The target is a cytochrome c5 family protein from Gammaproteobacteria, possibly a single domain of it: MGTTALMVLALGAGGCSRQETAAAQPPHPGEAIYLRSCFSCHASGTAGAPKVGDAEAWAVRIEKGRDALLATTIEGILPAMPARGLCSDCTDEQLAQAIDYMIVASQPAPDDAAK

The starting antibody Fv, numbered sequentially along each chain: VH: QVQLQESGPGLVAPSQSLSITCTVSGFSLTGYALNWVRQPPGKGLEWLGMILGDDFTYYNSALKSRLSISKDNSKSQVFLKMNSLHTDDTARYYCARLSFMSFDYWGQGTTVTVSS VL: DIVLTQSPASLSASVGETVTITCRASGNIGNILAWYQQKQGKSPQLLVYYANRLADGVPSRFSGSGSGTQYSLKINSLQPDDFGSYYCQHFSPNITFGGGTKLEIK

The two are predicted to dock like this:
Amino acid sequence: MGTTALMVLALGAGGCSRQETAAAQPPHPGEAIYLRSCFSCHASGTAGAPKVGDAEAWAVRIEKGRDALLATTIEGILPAMPARGLCSDCTDEQLAQAIDYMIVASQPAPDDAAK
Amino acid sequence: QVQLQESGPGLVAPSQSLSITCTVSGFSLTGYALNWVRQPPGKGLEWLGMILGDDFTYYNSALKSRLSISKDNSKSQVFLKMNSLHTDDTARYYCARLSFMSFDYWGQGTTVTVSS
Amino acid sequence: DIVLTQSPASLSASVGETVTITCRASGNIGNILAWYQQKQGKSPQLLVYYANRLADGVPSRFSGSGSGTQYSLKINSLQPDDFGSYYCQHFSPNITFGGGTKLEIK
């Protein structure tokens, strides 16, 4: 639960910490794989693919668990979802990382109950 | 530390080709997708295309027949080429780095005017 | 292709006010919505990604909200530096931007 009630408000000493560490966050390890192999179908929902960002559609999939999603990705769901997303040179861990990326983007954003 | 900088020709005649270079520093082009976005004077933003770390490309479907994106990883440069220019292609051209399905760093842009 | 419609197209407000800018998508885009600020003569800067997550260094008086097809960017307690144009963006194979909202000083 941690919320960082970030004490930014308590100390308005001027944003002296911001300029150096507006740091580029490293990319999610699954992003490149998603963009190459999954994006064309999962970004738009083509052929019934669950759209990345659609929390309701992905909640059903997330409930199955990461290992089940990986197994389905490896086998494919013909004819709409080819085996391994057509990434024949991806390792199973790389495919799992792409799945993790899609899950992160498709869960409701964490926020407090108050609006 | 992350920086992107565009350089281009400034003025180009109609029917000719546009070539713009984006030079990056602070990250490797093999790890990030780079995007091209343009903005006509006084108007909004239009995505042109992107090149992935492994050189795969995506293009705006309305412009695809006139666009080519390539890069040289060893020089940290990404290239945009647009053919068959019209005066409507007058715009400020930006390169931008993709992260988390958004563009976290942008260059300052370079203005290209297409005029006789 | 997803079309993003921003409203209003322009807005006048005073320093200290709270404003809300909206972005409507032509279809369900879930969490995949970003907001950018562009000051006159400058490049866009990322404010919000994944609908409601603030980019590093963005003041907490900015907040994003929404899901499905309706999204908002709220700016509490406007500062002089907040005036400029704001764009929403959806990431899909044909990446799209909203038409923009110009926020002007009253």

All structures and binding changes here are computed predictions, not measurements.

## Mutant 1

Problem: What does light-chain Tyr50Trp, in CDR-L2, do to the starting design?

Solution: Predicted affinity rises, making this the best design so far. Tyrosine rests on target Ala105, while tryptophan also reaches Tyr101 and Val104, and the pose shifts. The larger ring probably covers more of this hydrophobic helix surface.

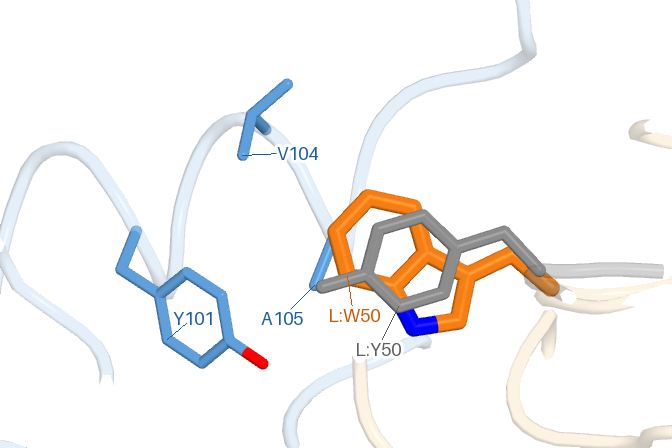
Light-chain Tyr50Trp beside target Tyr101, Val104 and Ala105, with the old side chain gray, the new one orange and target residues blue. Throughout, dashed lines are the polar contacts of just the one model drawn; the discussion ignores those that don't recur across predictions.

## Mutant 2

Problem: How does heavy-chain Leu52Ile, in CDR-H2, compare with mutant 1?

Solution: It comes out behind in the prediction. Isoleucine keeps target Leu35 and adds Ala32, but heavy-chain Asp54 loses its salt bridge to target Arg36. Heavy-chain Leu98 also leaves target Leu35, and light-chain Trp50 leaves target Tyr101. Branching nearer the backbone may disturb the surrounding fit.

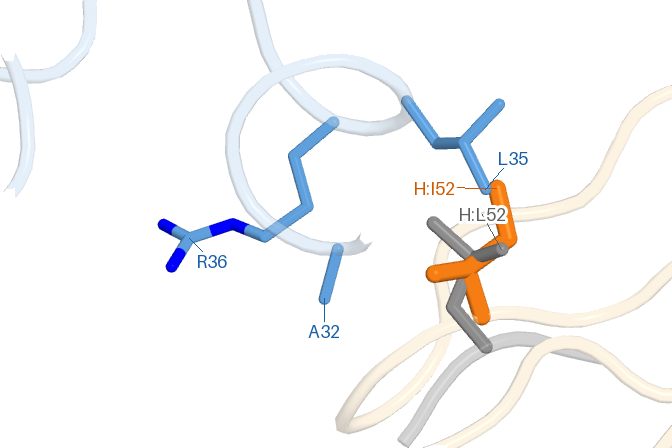
Heavy-chain Leu52Ile with target Ala32, Leu35 and Arg36.

## Mutant 3

Problem: What follows from light-chain Pro93Tyr, in CDR-L3?

Solution: Predicted affinity is about the same, so mutant 1 stays. Proline touches target Phe39 and Ala43. Tyrosine keeps only Phe39, with light-chain Ser92 taking over Ala43, while light-chain Trp50 loses target Tyr101. The contacts seem mostly rearranged rather than improved.

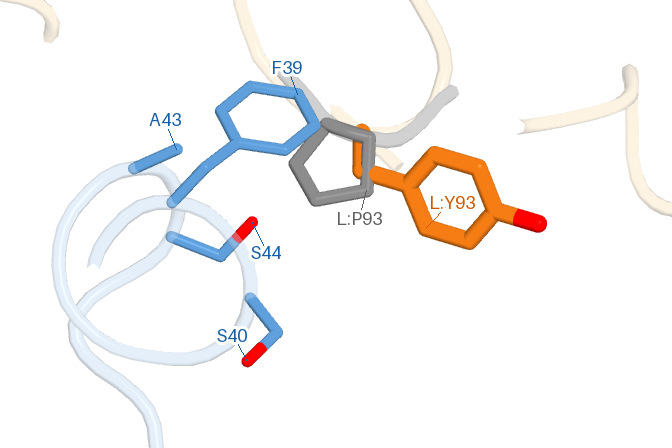
Light-chain Pro93Tyr with target Phe39, Ser40, Ala43 and Ser44.

## Mutant 4

Problem: How do heavy-chain Gly53Gln (CDR-H2) and Phe100Leu (CDR-H3) fare together?

Solution: The pair is expected to help, and both mutations carry forward. Gln53 meets target Ala32, where glycine had no lasting contact. Leu100 keeps the backbone hydrogen bond to target Glu31 but gives up phenylalanine's packing along Gln25 to His28, and light-chain Trp50 loses target Tyr101. Those contacts appear dispensable, though neither mutation can be credited alone.

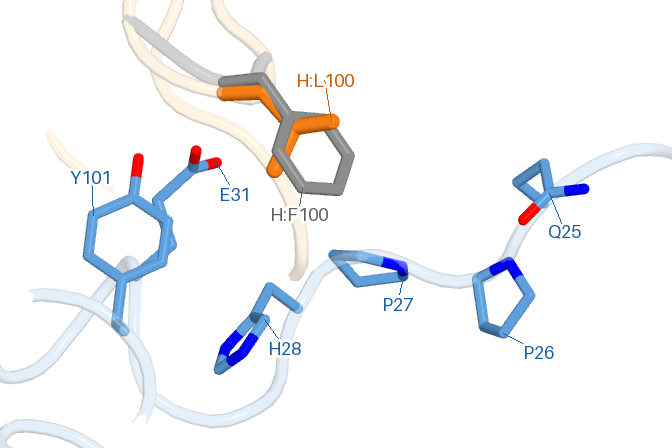
Heavy-chain Phe100Leu with target Gln25 to His28, Glu31 and Tyr101.

## Mutant 5

Problem: What happens when mutant 4 takes heavy-chain Ser99Gly (CDR-H3) and light-chain Pro93Tyr?

Solution: Predicted affinity falls. Heavy-chain residue 99 only grazes target Glu31 either way. Light-chain Tyr93 stays on target Phe39 and adds a backbone hydrogen bond to Ser44, but heavy-chain Tyr32 loses its bond to the target's Gln25 backbone. Since Pro93Tyr was neutral earlier, a loop loosened by glycine is a possible cause, although the background has also changed.

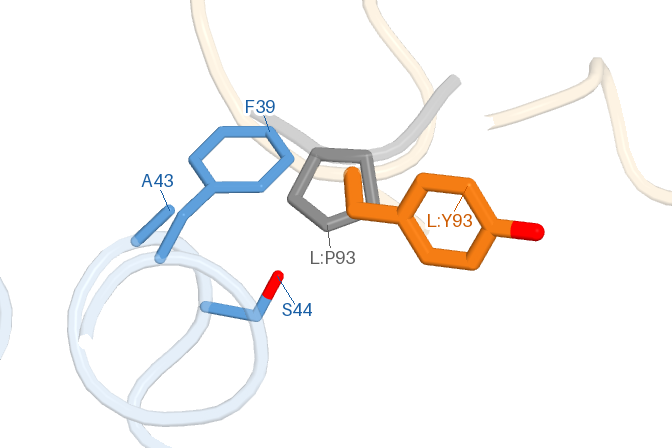
Light-chain Pro93Tyr with target Phe39, Ala43 and Ser44.

## Mutant 6

Problem: What is the effect of heavy-chain Leu52Tyr?

Solution: It comes out far behind mutant 4 in the prediction. Tyrosine lies against target Leu35 and Arg36, as leucine does, but heavy-chain Tyr58 loses its hydrogen bond to the Leu35 backbone. The ring may crowd its neighbor, and a new bond from light-chain Asn28 to target Asp54 does not compensate.

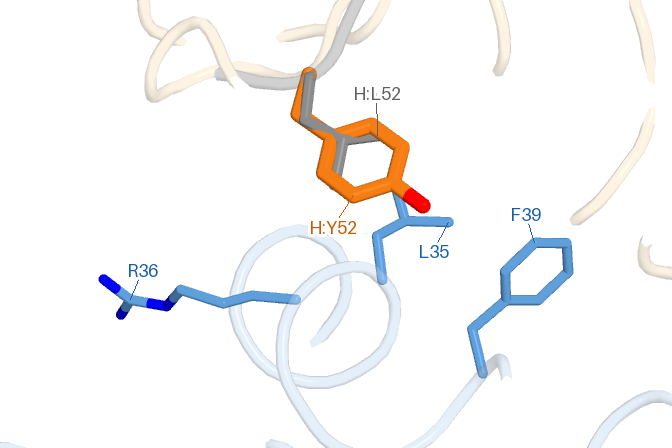
Heavy-chain Leu52Tyr with target Leu35, Arg36 and Phe39.

## Mutant 7

Problem: How does heavy-chain Leu100Glu change the prediction?

Solution: It is expected to hurt. The backbone hydrogen bond to target Glu31 survives, but the new carboxylate sits close to that residue's own negative charge. Repulsion is the likely cost, even though light-chain Asn28 gains a bond to target Asp54.

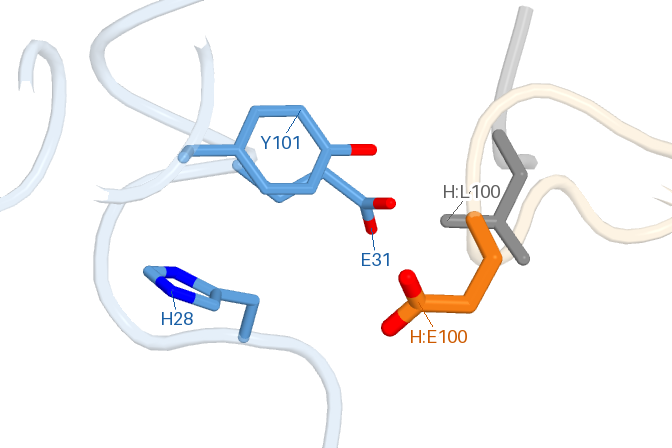
Heavy-chain Leu100Glu with target His28, Glu31 and Tyr101.

## Mutant 8

Problem: What comes of heavy-chain Tyr58Lys (CDR-H2) with light-chain Asn52Arg (CDR-L2)?

Solution: Predicted affinity falls. Heavy-chain Lys58 still touches target Phe39 but lacks tyrosine's bond to the Leu35 backbone. Heavy-chain Met50 loses target Phe39, and heavy-chain Met101 loses target Tyr34 and Ala105. These losses seem to outweigh light-chain Arg52 settling on target Ala109, which asparagine only brushed, and heavy-chain Leu98 reaching target Glu31.

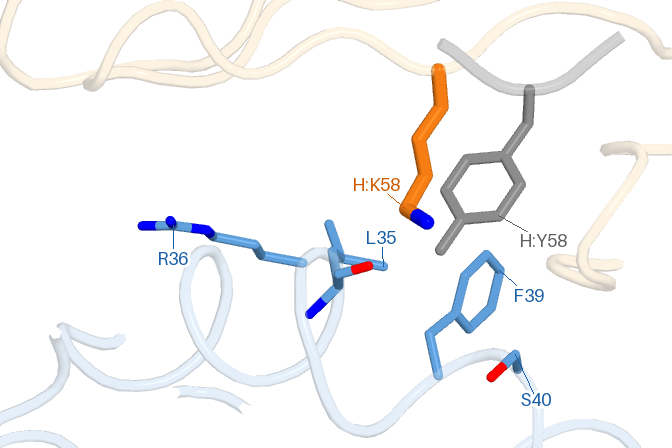
Heavy-chain Tyr58Lys with target Leu35, Arg36, Phe39 and Ser40.

## Mutant 9

Problem: How do heavy-chain Leu52Pro and light-chain Gly30Asp (CDR-L1) compare with the best design so far?

Solution: They come out behind in the prediction. Heavy-chain Pro52 keeps target Leu35 but loses Arg36. Where glycine hardly touched, light-chain Asp30 forms a salt bridge with target Lys51, yet also approaches the like-charged Asp54. The pose shifts: heavy-chain Gln53 gains a bond to target Glu31, while light-chain Asn31 loses its bonds to the target backbone at Gly53 and Gln107. Either mutation could be responsible.

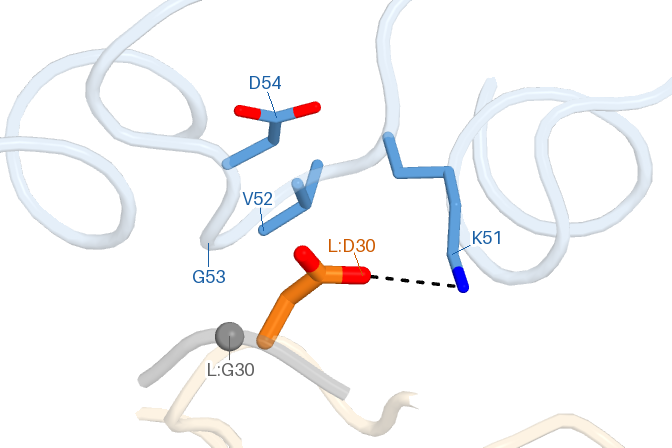
Light-chain Gly30Asp with target Lys51, Val52, Gly53 and Asp54.

## Mutant 10

Problem: What does heavy-chain Gln53Phe do?

Solution: Predicted affinity falls. Both side chains rest on target Ala32, and heavy-chain Tyr32 even gains contact with target Pro26, so the contacts do not explain the decline.

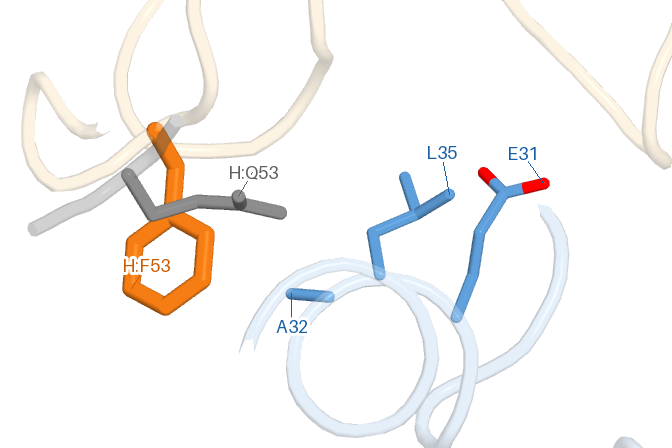
Heavy-chain Gln53Phe with target Glu31, Ala32 and Leu35.

## Mutant 11

Problem: What results from heavy-chain Tyr58Leu and Leu98Ile (CDR-H3) plus light-chain Arg53Phe (CDR-L2)?

Solution: The combination is expected to hurt. Heavy-chain Leu58 keeps target Phe39 but cannot donate tyrosine's hydrogen bond to Leu35, and heavy-chain Ile98 also leaves that leucine. Light-chain Phe53 finds target Pro110, whereas arginine only skimmed the surface. As the pose shifts, heavy-chain Met50 loses target Phe39 and light-chain Asn31 loses its bond to target Gln107. A looser hold around Leu35 and Phe39 is a plausible cause.

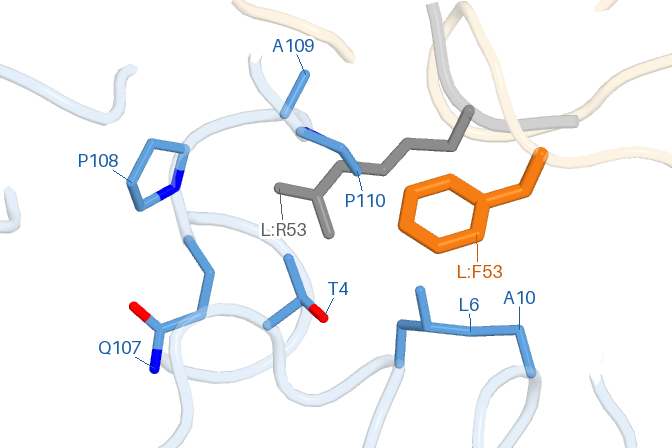
Light-chain Arg53Phe with target residues including Gln107, Pro108, Ala109 and Pro110.

## Mutant 12

Problem: How do heavy-chain Tyr58Met and light-chain Ile32Met (CDR-L1) fare?

Solution: Predicted affinity falls sharply. Light-chain Met32 keeps isoleucine's contacts with target Val52 and Gly53. Heavy-chain Met58 retains target Phe39 but loses the Leu35 hydrogen bond. The pose moves, and heavy-chain Tyr32, Met50 and Gln53 lose their links to target Gln25, Phe39 and Ala32, respectively. The pattern suggests that Tyr58 matters, though no mutant replaces it alone.

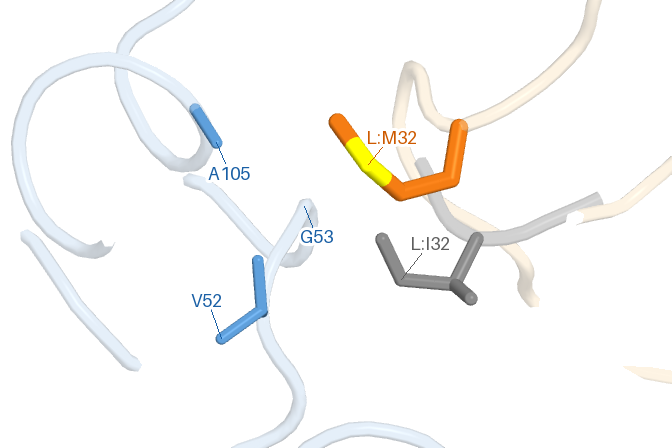
Light-chain Ile32Met with target Val52, Gly53 and Ala105.

## Mutant 13

Problem: What follows from heavy-chain Tyr105Arg (CDR-H3) with light-chain Ile29Val (CDR-L1) and Asn52Tyr?

Solution: This mutant comes out ahead in the prediction, and all three mutations carry forward. Heavy-chain residue 105 has no stable contact before or after, and light-chain Val29 just grazes target Lys51. Light-chain Tyr52 lies on target Ala109 and Pro110, where asparagine only brushed Ala109. Light-chain Asn28 also bonds to target Asp54, and light-chain framework residue Ser65 meets target Ala113. Aromatic rings pack well against proline, so Tyr52 may contribute, but its share is not isolated.

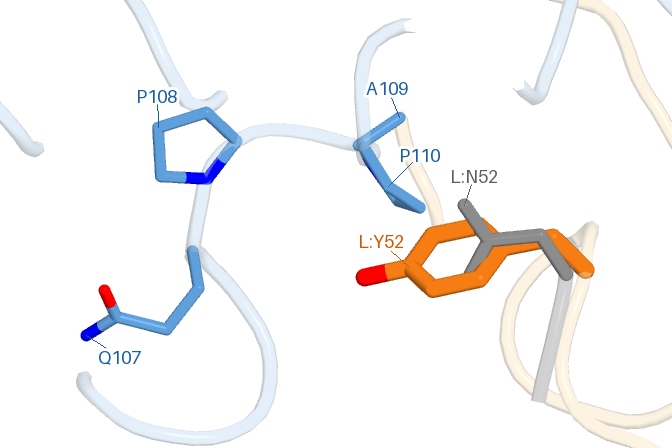
Light-chain Asn52Tyr with target Gln107, Pro108, Ala109 and Pro110.

## Mutant 14

Problem: What happens when mutant 13 takes heavy-chain Gly26Tyr (CDR-H1) and Gln53Arg plus light-chain Phe91Tyr (CDR-L3)?

Solution: It lands far behind in the prediction. Heavy-chain Tyr26 loses glycine's faint touch on target Ala24, heavy-chain Arg53 stays on target Ala32, and light-chain Tyr91 stays on target Leu35 and Phe39. Such similar contacts leave the drop unexplained, although burying a hydroxyl against this hydrophobic pair could be costly.

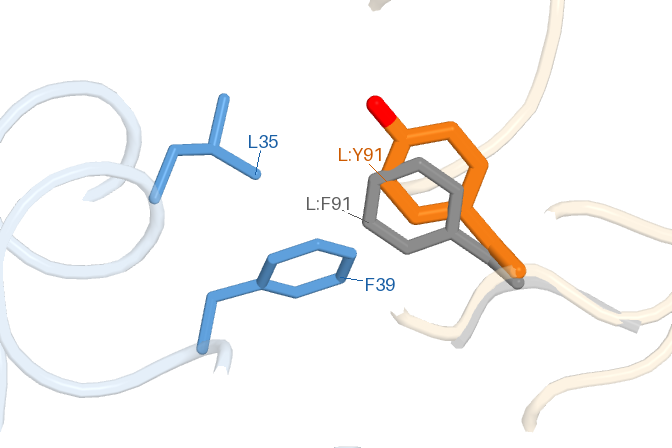
Light-chain Phe91Tyr with target Leu35 and Phe39.

## Mutant 15

Problem: What is the effect of heavy-chain Gly31Trp, in CDR-H1?

Solution: Predicted affinity is essentially unchanged, so mutant 13 stays. Tryptophan lies against target Pro27, which glycine scarcely reaches. Extra packing on this loop apparently adds little.

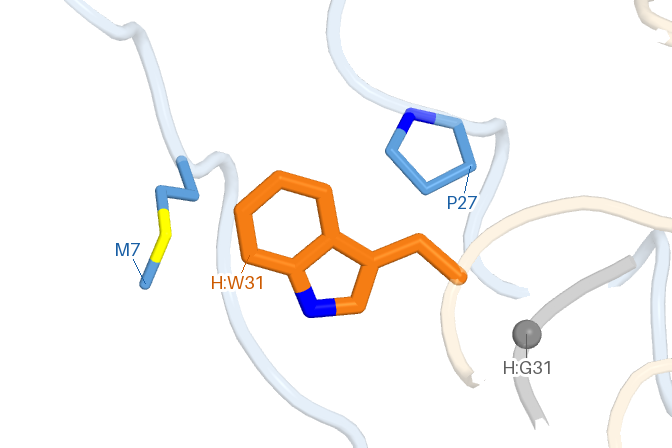
Heavy-chain Gly31Trp with target Met7 and Pro27.

## Mutant 16

Problem: How does heavy-chain Gln53Met fare with light-chain His90Trp and Ser92Trp, both in CDR-L3?

Solution: Together they are expected to hurt. Heavy-chain Met53 keeps target Ala32. Light-chain Trp90 reaches target Ser44, where histidine made only glancing contacts nearby, but light-chain Trp92 loses serine's fit against target Ala43. Heavy-chain Met101 and light-chain Asn31 both lose target Ala105, and light-chain Asn28 loses target Asp54. The two bulky rings may push neighboring loops out of place.

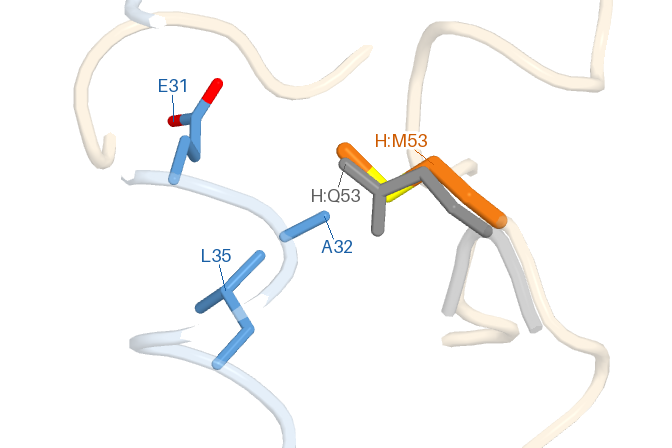
Heavy-chain Gln53Met with target Glu31, Ala32 and Leu35.

## Mutant 17

Problem: What does heavy-chain Leu52Tyr do in the background of mutant 13?

Solution: Predicted affinity falls. Tyrosine again keeps target Leu35 and Arg36, and heavy-chain Tyr58 again loses its bond to the Leu35 backbone. Heavy-chain Met101 gains a backbone hydrogen bond to target Tyr101, but the repeated loss supports the idea that the ring crowds Tyr58.

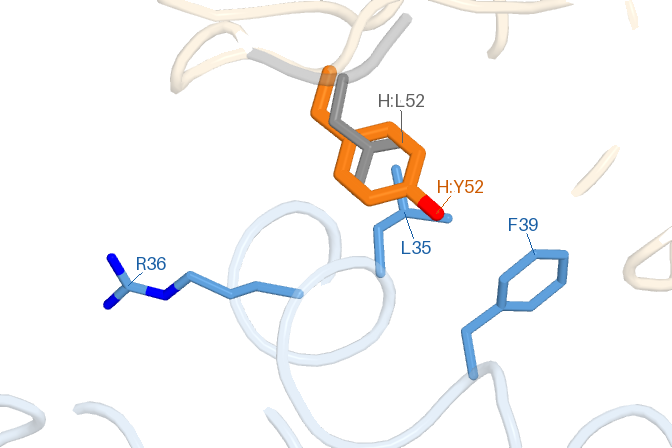
Heavy-chain Leu52Tyr with target Leu35, Arg36 and Phe39.

## The final design

Mutant 13 is the best overall, far ahead of the start in predicted affinity and with a confidently modelled interface. It carries heavy-chain Gly53Gln, Phe100Leu and Tyr105Arg, and light-chain Ile29Val, Tyr50Trp and Asn52Tyr.

Its sequence: VH: QVQLQESGPGLVAPSQSLSITCTVSGFSLTGYALNWVRQPPGKGLEWLGMILQDDFTYYNSALKSRLSISKDNSKSQVFLKMNSLHTDDTARYYCARLSLMSFDRWGQGTTVTVSS VL: DIVLTQSPASLSASVGETVTITCRASGNVGNILAWYQQKQGKSPQLLVYWAYRLADGVPSRFSGSGSGTQYSLKINSLQPDDFGSYYCQHFSPNITFGGGTKLEIK

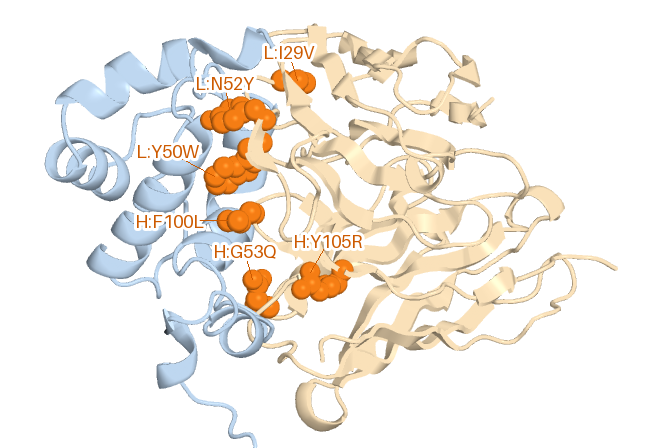
The final complex, with the target pale blue, the binder pale orange and side chains that differ from the start as orange spheres.

## What this target wants

The predictions favor hydrophobic packing around target Leu35 and Phe39, supplied by heavy-chain Met50, Leu52, Tyr58 and Leu98 and light-chain Phe91. Heavy-chain 52 does best as leucine, and heavy-chain 58 appears to need tyrosine's combination of ring and hydrogen bond. Beside them, acidic heavy-chain Asp54 pairs with target Arg36.

Around target Val104 and Ala105, they favor a large aromatic at light-chain 50; tryptophan there is the only gain traced to a single mutation. Heavy-chain Met101 adds hydrophobic contact with target Tyr34, Val52, Tyr101 and Ala105, while light-chain Asn28 and Asn31 hydrogen-bond to the target's Lys51 to Asp54 loop. Glutamine at heavy-chain 53, leucine at heavy-chain 100 and tyrosine at light-chain 52 are favored as parts of combinations.

The predictions disfavor an acid at heavy-chain 100 near target Glu31, isoleucine or tyrosine at heavy-chain 52, and phenylalanine at heavy-chain 53. Added bulk at heavy-chain 31 or light-chain 93 brings no predicted gain, and new contacts tend not to pay when they come at the expense of the hydrogen bonds and packing around target Leu35, Arg36 and Phe39.